# Designing a nanobody against a HigA family antidote protein

The target is the HigA family addiction module antidote protein from Erythrobacteraceae, possibly only one domain of it.

Target sequence: MGTATQFRTEHPGHPGRFLKIKLIDERGISVTEAAKALGVARPSLSKLINQRVHLSPEMAVRLEKAFGFPLEAMMQMQTAFDIAEARKKNREIEVQPFQFVGTTSMSQSANREAVR

Starting nanobody, the first baseline, numbered like the target straight along the chain shown: QVQLQESGGGLVQAGGSLRLSCAASGRTSSLFQIGWFRKAPGKEREFVAAIMVFAGIIYYADSVKGRFAFSRDNAKNTVYLQMNSLKPEDTAVYYCVASSEYISDVALAEKYDYWGQGTQVTVSS

Predicted complex (target, then binder):
Amino acid sequence: MGTATQFRTEHPGHPGRFLKIKLIDERGISVTEAAKALGVARPSLSKLINQRVHLSPEMAVRLEKAFGFPLEAMMQMQTAFDIAEARKKNREIEVQPFQFVGTTSMSQSANREAVR
Amino acid sequence: QVQLQESGGGLVQAGGSLRLSCAASGRTSSLFQIGWFRKAPGKEREFVAAIMVFAGIIYYADSVKGRFAFSRDNAKNTVYLQMNSLKPEDTAVYYCVASSEYISDVALAEKYDYWGQGTQVTVSS
């Protein structure tokens, strides 16, 4: 529903940085303790906090259940980061628009039907 | 704890511009969202703009979109609201606000933990 909300992205951060601050540093728990609460291996959480892997939807659910970080907010952070990274690579990816048969002019076909 | 101090309010003619500043101090690294609300006489507190700090996403109320610009200077722990094309209906006390928690509906004033003292903006015809 909505009041149209225009947004501008400055420097989208990786969700791992947010988690290091809000989960580890602010709450004063170790990565080991947090991983146990999340039901994951310590290396799995460590990779995320060190920004070496994306935040998965499954991990986002675990974070919501264990620590109350809303699923939507966490996935929005990951999405904003991914969009920013994709825009940096935009011109490196060379892809031409696909030409659908329906976008080929039917008037060209009609024009060519003039004589039979 | 976080403390917020607004500045930059004043009297301006319609069509004019003002830039509000909000300096944050204290445990600012824990902040999730920082923004602006305003309160006009006889009206409810109204959302103006906010930033989701870690994602860098800025939200604007429809009433100010295209006229107001939110920005920040991380080195100074300061956020700004550039207000252009001001109208008499923009007259209000403007509050800098912040939260250490995620707020899914940025317009819910009661979800913001920290409020500045406010700065008056008056737009005359």

Every structure and every effect described here is a computer prediction, judged at the modelled interface; nothing was measured.

Step 1. Three mutations are made together, one in each binding loop of the nanobody: Ser30 to Arg in CDR1, Phe54 to Asn in CDR2 and Ser100 to Val in CDR3. Predicted binding is weaker, so the baseline stays as it is. Neither version is placed on the target reliably, so no contacts can be read for any of the three positions. One possible factor is that Asn54 is smaller and more polar than the aromatic Phe it replaces, but the three effects cannot be separated.

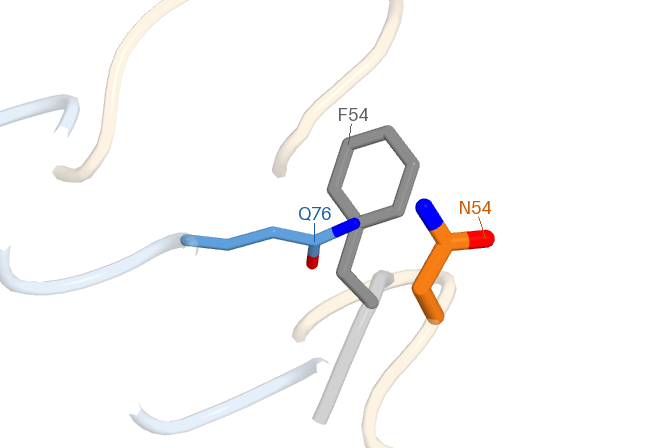
Close-up of Phe54 to Asn in the binder, with the old binder laid onto the new pose; the old side chain is gray, the new one orange, and target residue Gln76 blue. Throughout, dashed lines are the polar contacts of just the one model drawn; the text goes by what most predictions agree on, which may be fewer bonds.

Step 2. The next mutations are Gly56 to Asp and Tyr59 to Leu in CDR2, with Tyr102 to Asn in CDR3. Binding is again predicted to be weaker, and the baseline is kept. The model still offers no dependable placement before or after. Two aromatic side chains disappear and a negative charge arrives, any of which could matter; the trial cannot say which does.

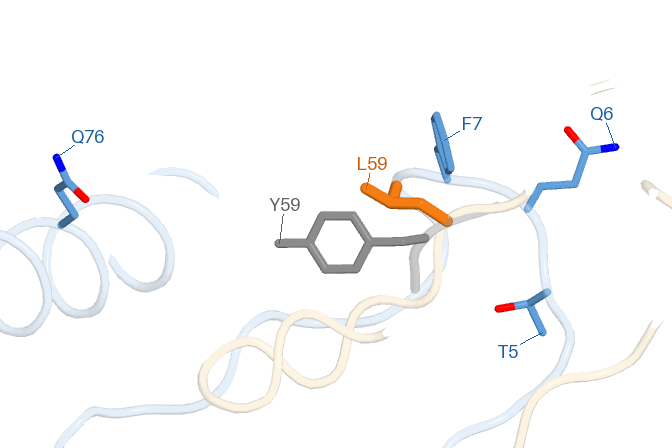
Close-up of Tyr59 to Leu in the binder, near target residues Thr5, Gln6, Phe7 and Gln76.

Step 3. Here Tyr102 to Trp, in CDR3, is tested alone. Predicted binding is about the same, and the baseline does not change. With no trustworthy pose on either side, contacts cannot explain the result, though one large aromatic side chain replacing another is a modest change in chemistry.

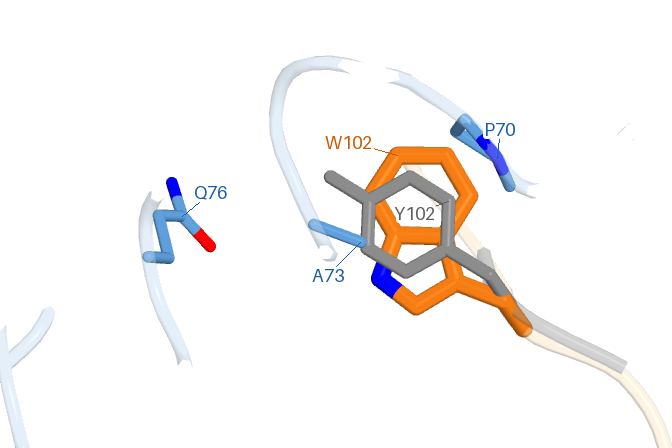
Close-up of Tyr102 to Trp in the binder, near target residues Pro70, Ala73 and Gln76.

Step 4. A single mutation, Phe54 to Arg, puts a long, positively charged side chain in CDR2. Predicted binding is weaker, and the baseline stands. Because nothing else changes, the loss belongs to this substitution. The interface remains unresolved, but a plausible reading is that position 54 is better served by an uncharged aromatic ring than by a charge.

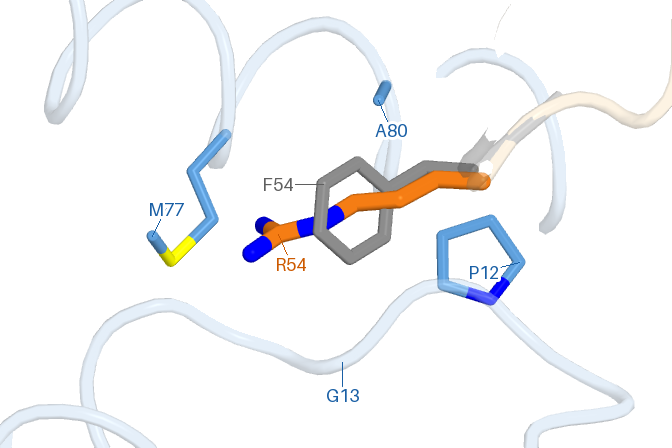
Close-up of Phe54 to Arg in the binder, with the old binder laid onto the new pose, near target residues Pro12, Gly13, Met77 and Ala80.

Step 5. Arg27 to Lys in CDR1 is combined with Ile58 to Met and Tyr59 to Gly in CDR2. This set is predicted to bind more weakly, so it is not carried forward. Tyr59 to Gly is the most drastic of the three, since it removes the whole side chain, and may contribute. Without a reliable pose, that remains a guess.

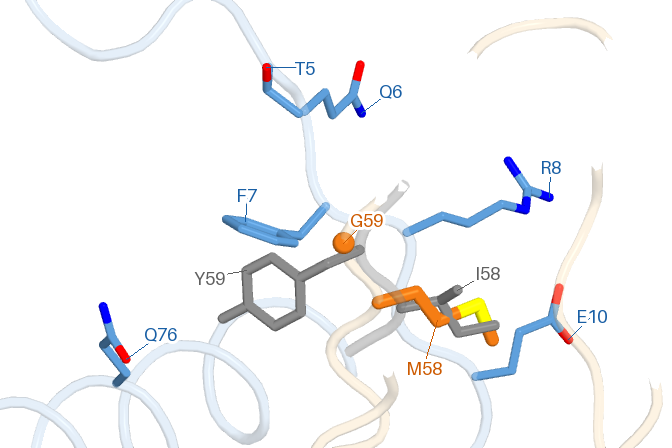
Close-up of Ile58 to Met and Tyr59 to Gly in the binder, near target residues Thr5, Gln6, Phe7, Arg8, Glu10 and Gln76.

Step 6. The mutations are Ser30 to Asp in CDR1, Met52 to Leu in CDR2 and Lys111 to Gly in CDR3. Predicted binding is weaker, and the baseline is unchanged. Asp30 adds a negative charge and Gly111 removes a positive one, while Leu52 stays hydrophobic. No contacts are available to show which change costs the most.

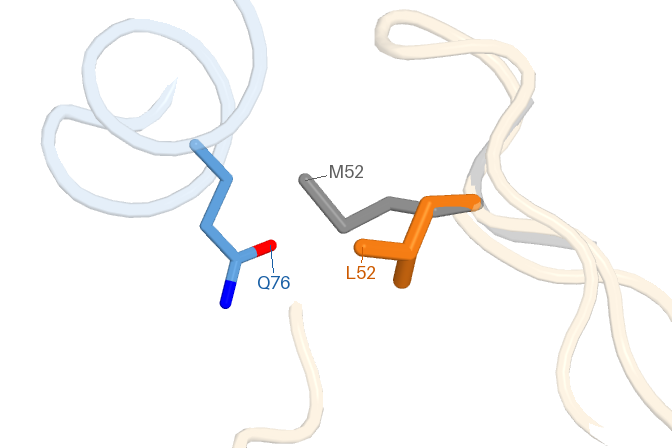
Close-up of Met52 to Leu in the binder, with the old binder laid onto the new pose, near target residue Gln76.

Step 7. Phe54 to Ile and Ile58 to Arg, both in CDR2, join Tyr102 to Trp in CDR3. Weaker binding is predicted, and the baseline is retained. Since Trp102 alone made little difference in step 3, the loss probably involves Ile54, Arg58 or the combination. Ile54 is hydrophobic but not aromatic, and Arg58 brings a charge; the pose is too uncertain to choose between them.

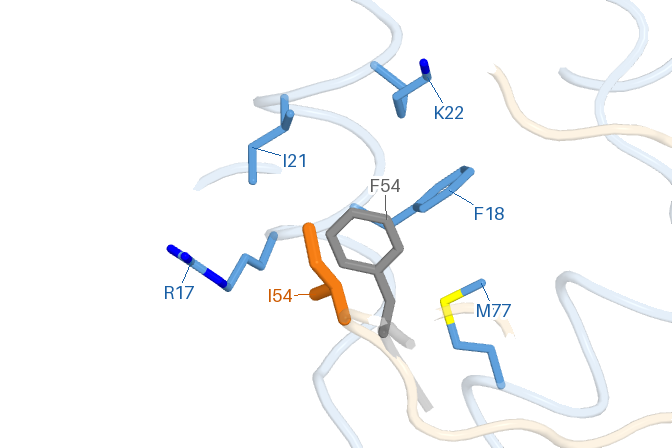
Close-up of Phe54 to Ile in the binder, near target residues Arg17, Phe18, Ile21, Lys22 and Met77.

Step 8. Met52 to Phe and Phe54 to Trp in CDR2 are made with Tyr102 to Trp in CDR3. Binding is predicted to be far stronger, and this design becomes the new baseline. The nanobody now has a readable pose. Phe52 sits against the target's Ala73 and Met77; Trp54 against Phe18, Ile21 and Met77; and Trp102 against Pro70, Glu72 and Ala73. Large aromatic side chains probably suit this mostly hydrophobic surface. Trp102 alone did little, so the gain seems to need Phe52, Trp54 or both, but their shares are not separated.

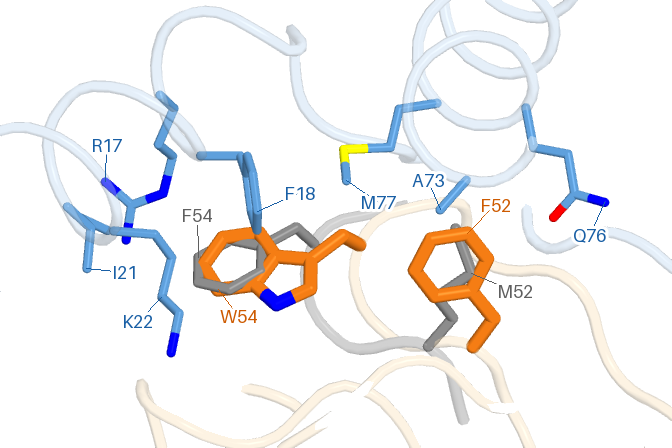
Close-up of Met52 to Phe and Phe54 to Trp in the binder, near target residues Arg17, Phe18, Ile21, Lys22, Ala73, Gln76 and Met77.

Step 9. Phe32 to Trp is a single mutation in CDR1. It gives stronger predicted binding and is carried into the baseline. Phe32 had rested on the target's Phe18 and Lys22; Trp32 keeps Phe18 and adds Phe69 and Met77, while the binder's Trp54 now also meets Lys22. The larger ring likely helps by covering more hydrophobic surface. Elsewhere, Phe47 gains contact with Ala4, and Gly56 forms a backbone-to-backbone hydrogen bond with Glu10.

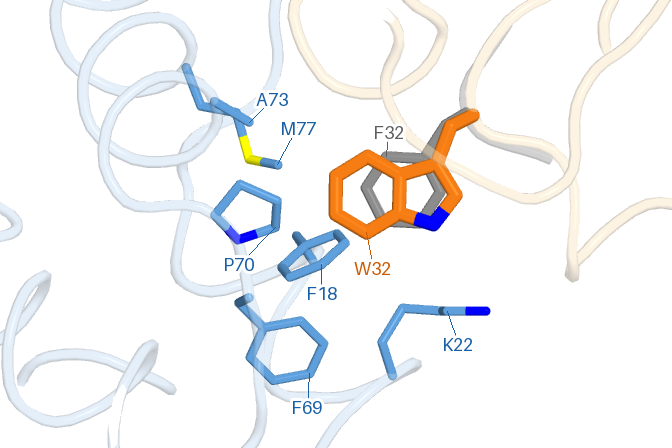
Close-up of Phe32 to Trp in the binder, near target residues Phe18, Lys22, Phe69, Pro70, Ala73 and Met77.

Step 10. Three neighbours in CDR2 change: Gly56 to Ala, Ile57 to Leu and Tyr59 to Trp. Predicted binding is far weaker, and the baseline remains the step 9 design. The whole pose shifts. Position 56 loses its backbone hydrogen bond with the target's Glu10, keeping only a slight touch on Gln6. Residue 57 moves from Phe7 to Gln76 and Ala80, and Trp59 holds none of the contacts Tyr59 made with Ala4 and Phe7. Trp32 also trades Met77 for Met74. The added bulk may not fit here, but no single mutation can be blamed.

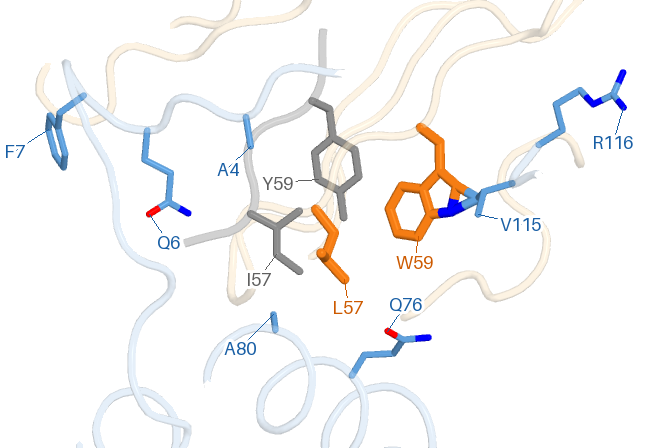
Close-up of Ile57 to Leu and Tyr59 to Trp in the binder, near target residues Ala4, Gln6, Phe7, Gln76, Ala80, Val115 and Arg116.

Step 11. Arg27 to Lys, in CDR1, is tried by itself. Predicted binding barely changes, and the baseline is kept. Neither side chain has a lasting contact with the target, and both carry a positive charge, which fits the flat result. A few contacts elsewhere do vanish, from the binder's Phe47 to Ala4 and from Tyr60 and Asp62 to Thr5, without a clear penalty.

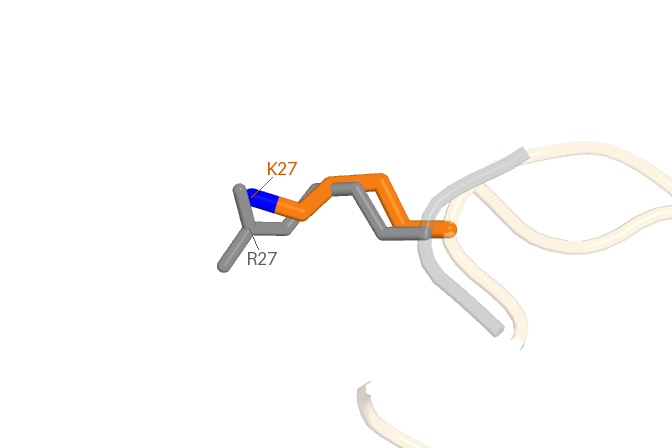
Close-up of Arg27 to Lys in the binder, with no target residue close enough to be drawn.

Step 12. Trp54 to Asp and Ile58 to Glu in CDR2 are paired with Ala107 to Asn in CDR3. Binding is predicted to be far weaker, so the baseline holds. Trp54 had covered the target's Phe18, Ile21, Lys22 and Met77, and Ile58 had met Arg8 and Glu10, with a backbone hydrogen bond to Arg8. Ala107 only grazed Gly2. Afterwards the model no longer finds a dependable pose. Replacing two hydrophobic side chains with acidic ones is a likely cause, though the trial does not separate them.

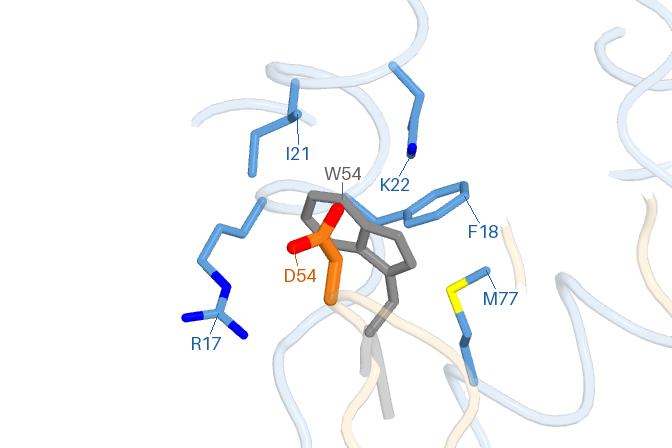
Close-up of Trp54 to Asp in the binder, near target residues Arg17, Phe18, Ile21, Lys22 and Met77.

Step 13. Ser30 to Asn and Gln33 to Ile in CDR1 are combined with Ser104 to Lys in CDR3. Predicted binding is stronger, and the trio enters the baseline. Ser30 had made only a light contact with the target's Lys22, whereas Asn30 hydrogen-bonds to it. Lys104, where Ser had touched nothing, now lies against Glu72 and forms a salt bridge with it. That pairing of opposite charges may help, but the three contributions are not isolated. Residue 33 has no lasting contact either way.

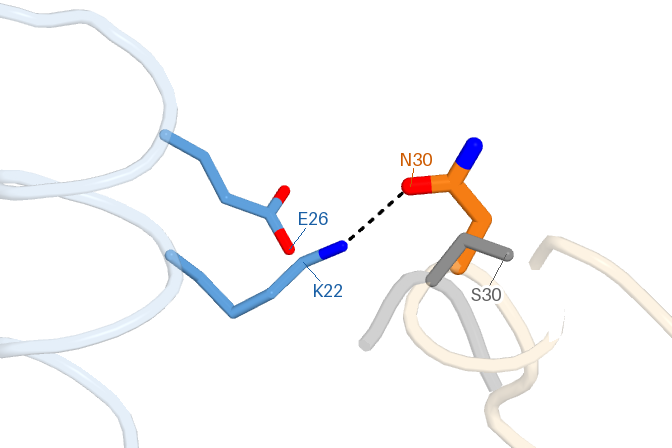
Close-up of Ser30 to Asn in the binder, near target residues Lys22 and Glu26.

Step 14. Tyr59 to Leu, in CDR2, stands alone. Predicted binding falls sharply, and the baseline is unchanged. The local contacts do not explain this: Tyr59 made only light contact with the target's Ala4 and Gln76, while Leu59 sits more firmly on Ala4 and Gln6. The losses lie elsewhere. Phe52 leaves Ala73 and Met77 for Gln76, and Lys104 no longer lies against Glu72.

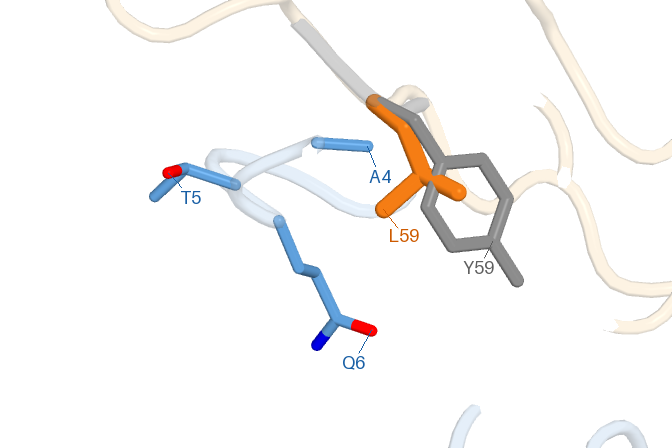
Close-up of Tyr59 to Leu in the binder, with the old binder laid onto the new pose, near target residues Ala4, Thr5 and Gln6.

Step 15. Asn30 to Ser and Trp32 to Phe in CDR1 accompany Trp102 to Tyr in CDR3. The prediction is far weaker binding, and the baseline stays. Ser30 still reaches Lys22, but through its backbone. Phe32 keeps the target's Phe18 and loses Met77; Tyr102 keeps Pro70 and Ala73 and loses Glu72. Lys104 also loses its salt bridge with Glu72. Smaller aromatic rings probably cover less of the surface, though the shares are unknown.

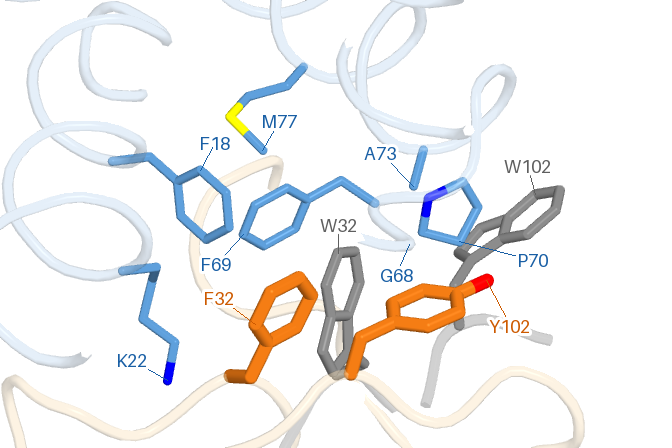
Close-up of Trp32 to Phe and Trp102 to Tyr in the binder, near target residues Phe18, Lys22, Gly68, Phe69, Pro70, Ala73 and Met77.

Step 16. This set is Asn30 to Phe in CDR1, with Ile57 to Val and Tyr59 to Trp in CDR2. Predicted binding is weaker, and the baseline is retained. Phe30 meets the target's Glu26 and keeps only a backbone hydrogen bond to Lys22. Val57 swaps Ala80 for Gln6, and Trp59 settles on Ala4. Meanwhile Trp32 loses Met77 and Lys104 loses Glu72. The new contacts evidently do not compensate, perhaps because a salt bridge is gone.

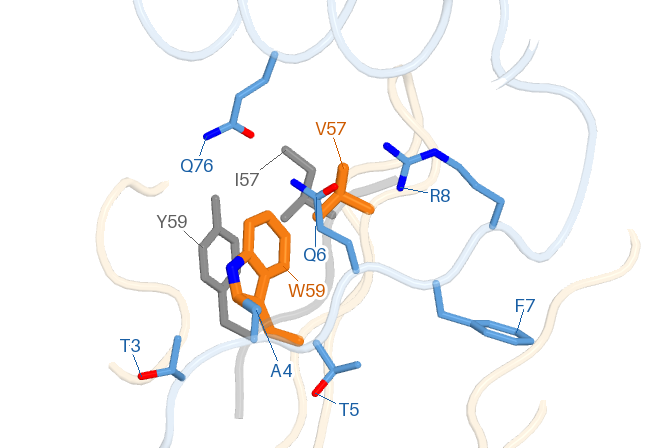
Close-up of Ile57 to Val and Tyr59 to Trp in the binder, near target residues Thr3, Ala4, Thr5, Gln6, Phe7, Arg8 and Gln76.

Step 17. Asn30 to Glu in CDR1, Phe52 to Glu in CDR2 and Lys104 to Asn in CDR3 are made together. Binding is predicted to be weaker, and the baseline stands. Glu30 only brushes the target's Lys22 despite its opposite charge. Glu52 loses Ala73 and Met77, a hydrophobic patch where a charge is likely a poor match, and Asn104 cannot form the salt bridge Lys104 made with Glu72. Which loss dominates is unclear.

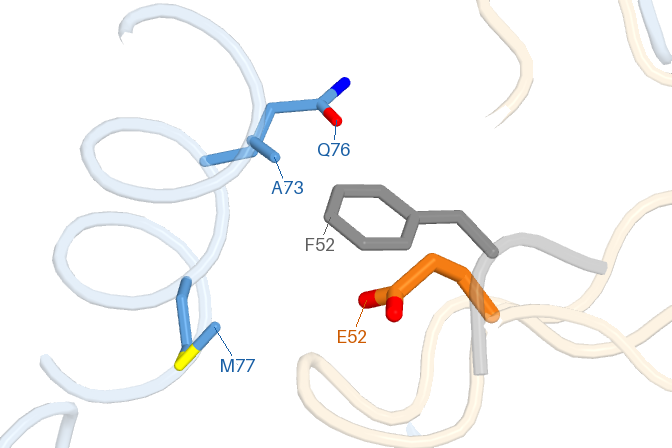
Close-up of Phe52 to Glu in the binder, near target residues Ala73, Gln76 and Met77.

Step 18. Ala55 to Ser, Gly56 to Asn and Tyr59 to Ala all fall in CDR2. Predicted binding is far weaker, and the baseline does not move. Ser55 exchanges its contact with the target's Met77 for a hydrogen bond to Gln76, and Asn56 hydrogen-bonds to the backbone of Glu10, yet the pose shifts and Phe52 loses Ala73 and Met77. Ala59 touches nothing lasting. Two new hydrogen bonds apparently do not repay the lost hydrophobic contact.

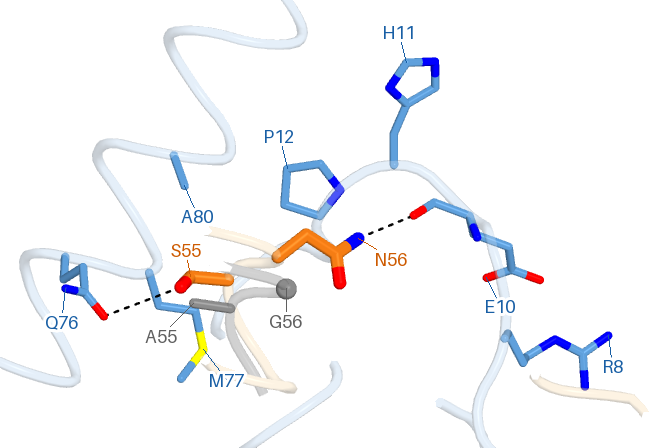
Close-up of Ala55 to Ser and Gly56 to Asn in the binder, near target residues Arg8, Glu10, His11, Pro12, Gln76, Met77 and Ala80.

The best design overall is the one from step 13, predicted to bind far more strongly than the start. It carries Asn30, Trp32, Ile33, Phe52, Trp54, Trp102 and Lys104.

Final nanobody sequence: QVQLQESGGGLVQAGGSLRLSCAASGRTSNLWIIGWFRKAPGKEREFVAAIFVWAGIIYYADSVKGRFAFSRDNAKNTVYLQMNSLKPEDTAVYYCVASSEWIKDVALAEKYDYWGQGTQVTVSS

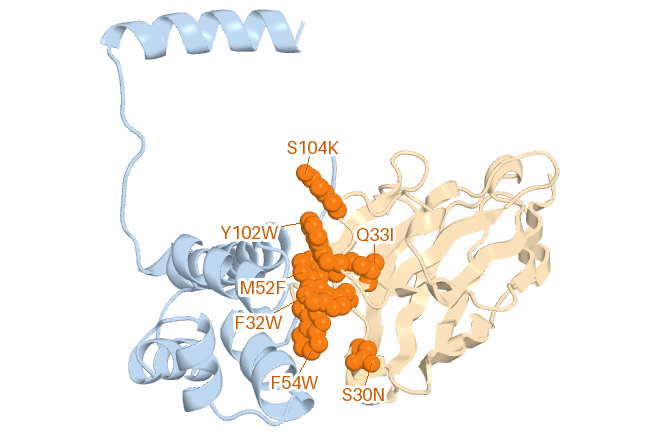
The whole final complex, with the target pale blue, the binder pale orange, and the side chains that differ from the start shown as orange spheres.

What this target wants from a binder, as far as the predictions go, is a set of large aromatic side chains over the hydrophobic surface formed by Phe18, Ile21, Pro70, Ala73 and Met77. In the nanobody, position 54 favors Trp: Arg alone weakened predicted binding, and Asn, Ile and Asp all appeared in weaker sets. Position 32 also favors Trp, whose gain over Phe was seen in isolation. Phe at 52 and Trp at 102 fit the same pattern, but with less certainty, because Phe52 was never tested alone and Trp102 made little difference on the original design.

Around this core, the predictions favor polar or charged partners where the target offers them: Lys104 facing Glu72, and Asn30 facing Lys22. Both arrived together, so their separate value is unproven. Tyr59 is worth keeping even though its own contacts are slight, since Leu alone was costly and Gly, Trp and Ala came only in weaker sets. Gly56 and Ile58 likewise had no successful replacement, though always in company. Position 27 tolerates Lys in place of Arg.

The main things to avoid are acidic side chains in the hydrophobic centre at 52 and 54, and judging a mutation only by its new local contacts. Several changes gained a contact nearby while the main aromatic contacts slipped, and the predicted binding weakened with them.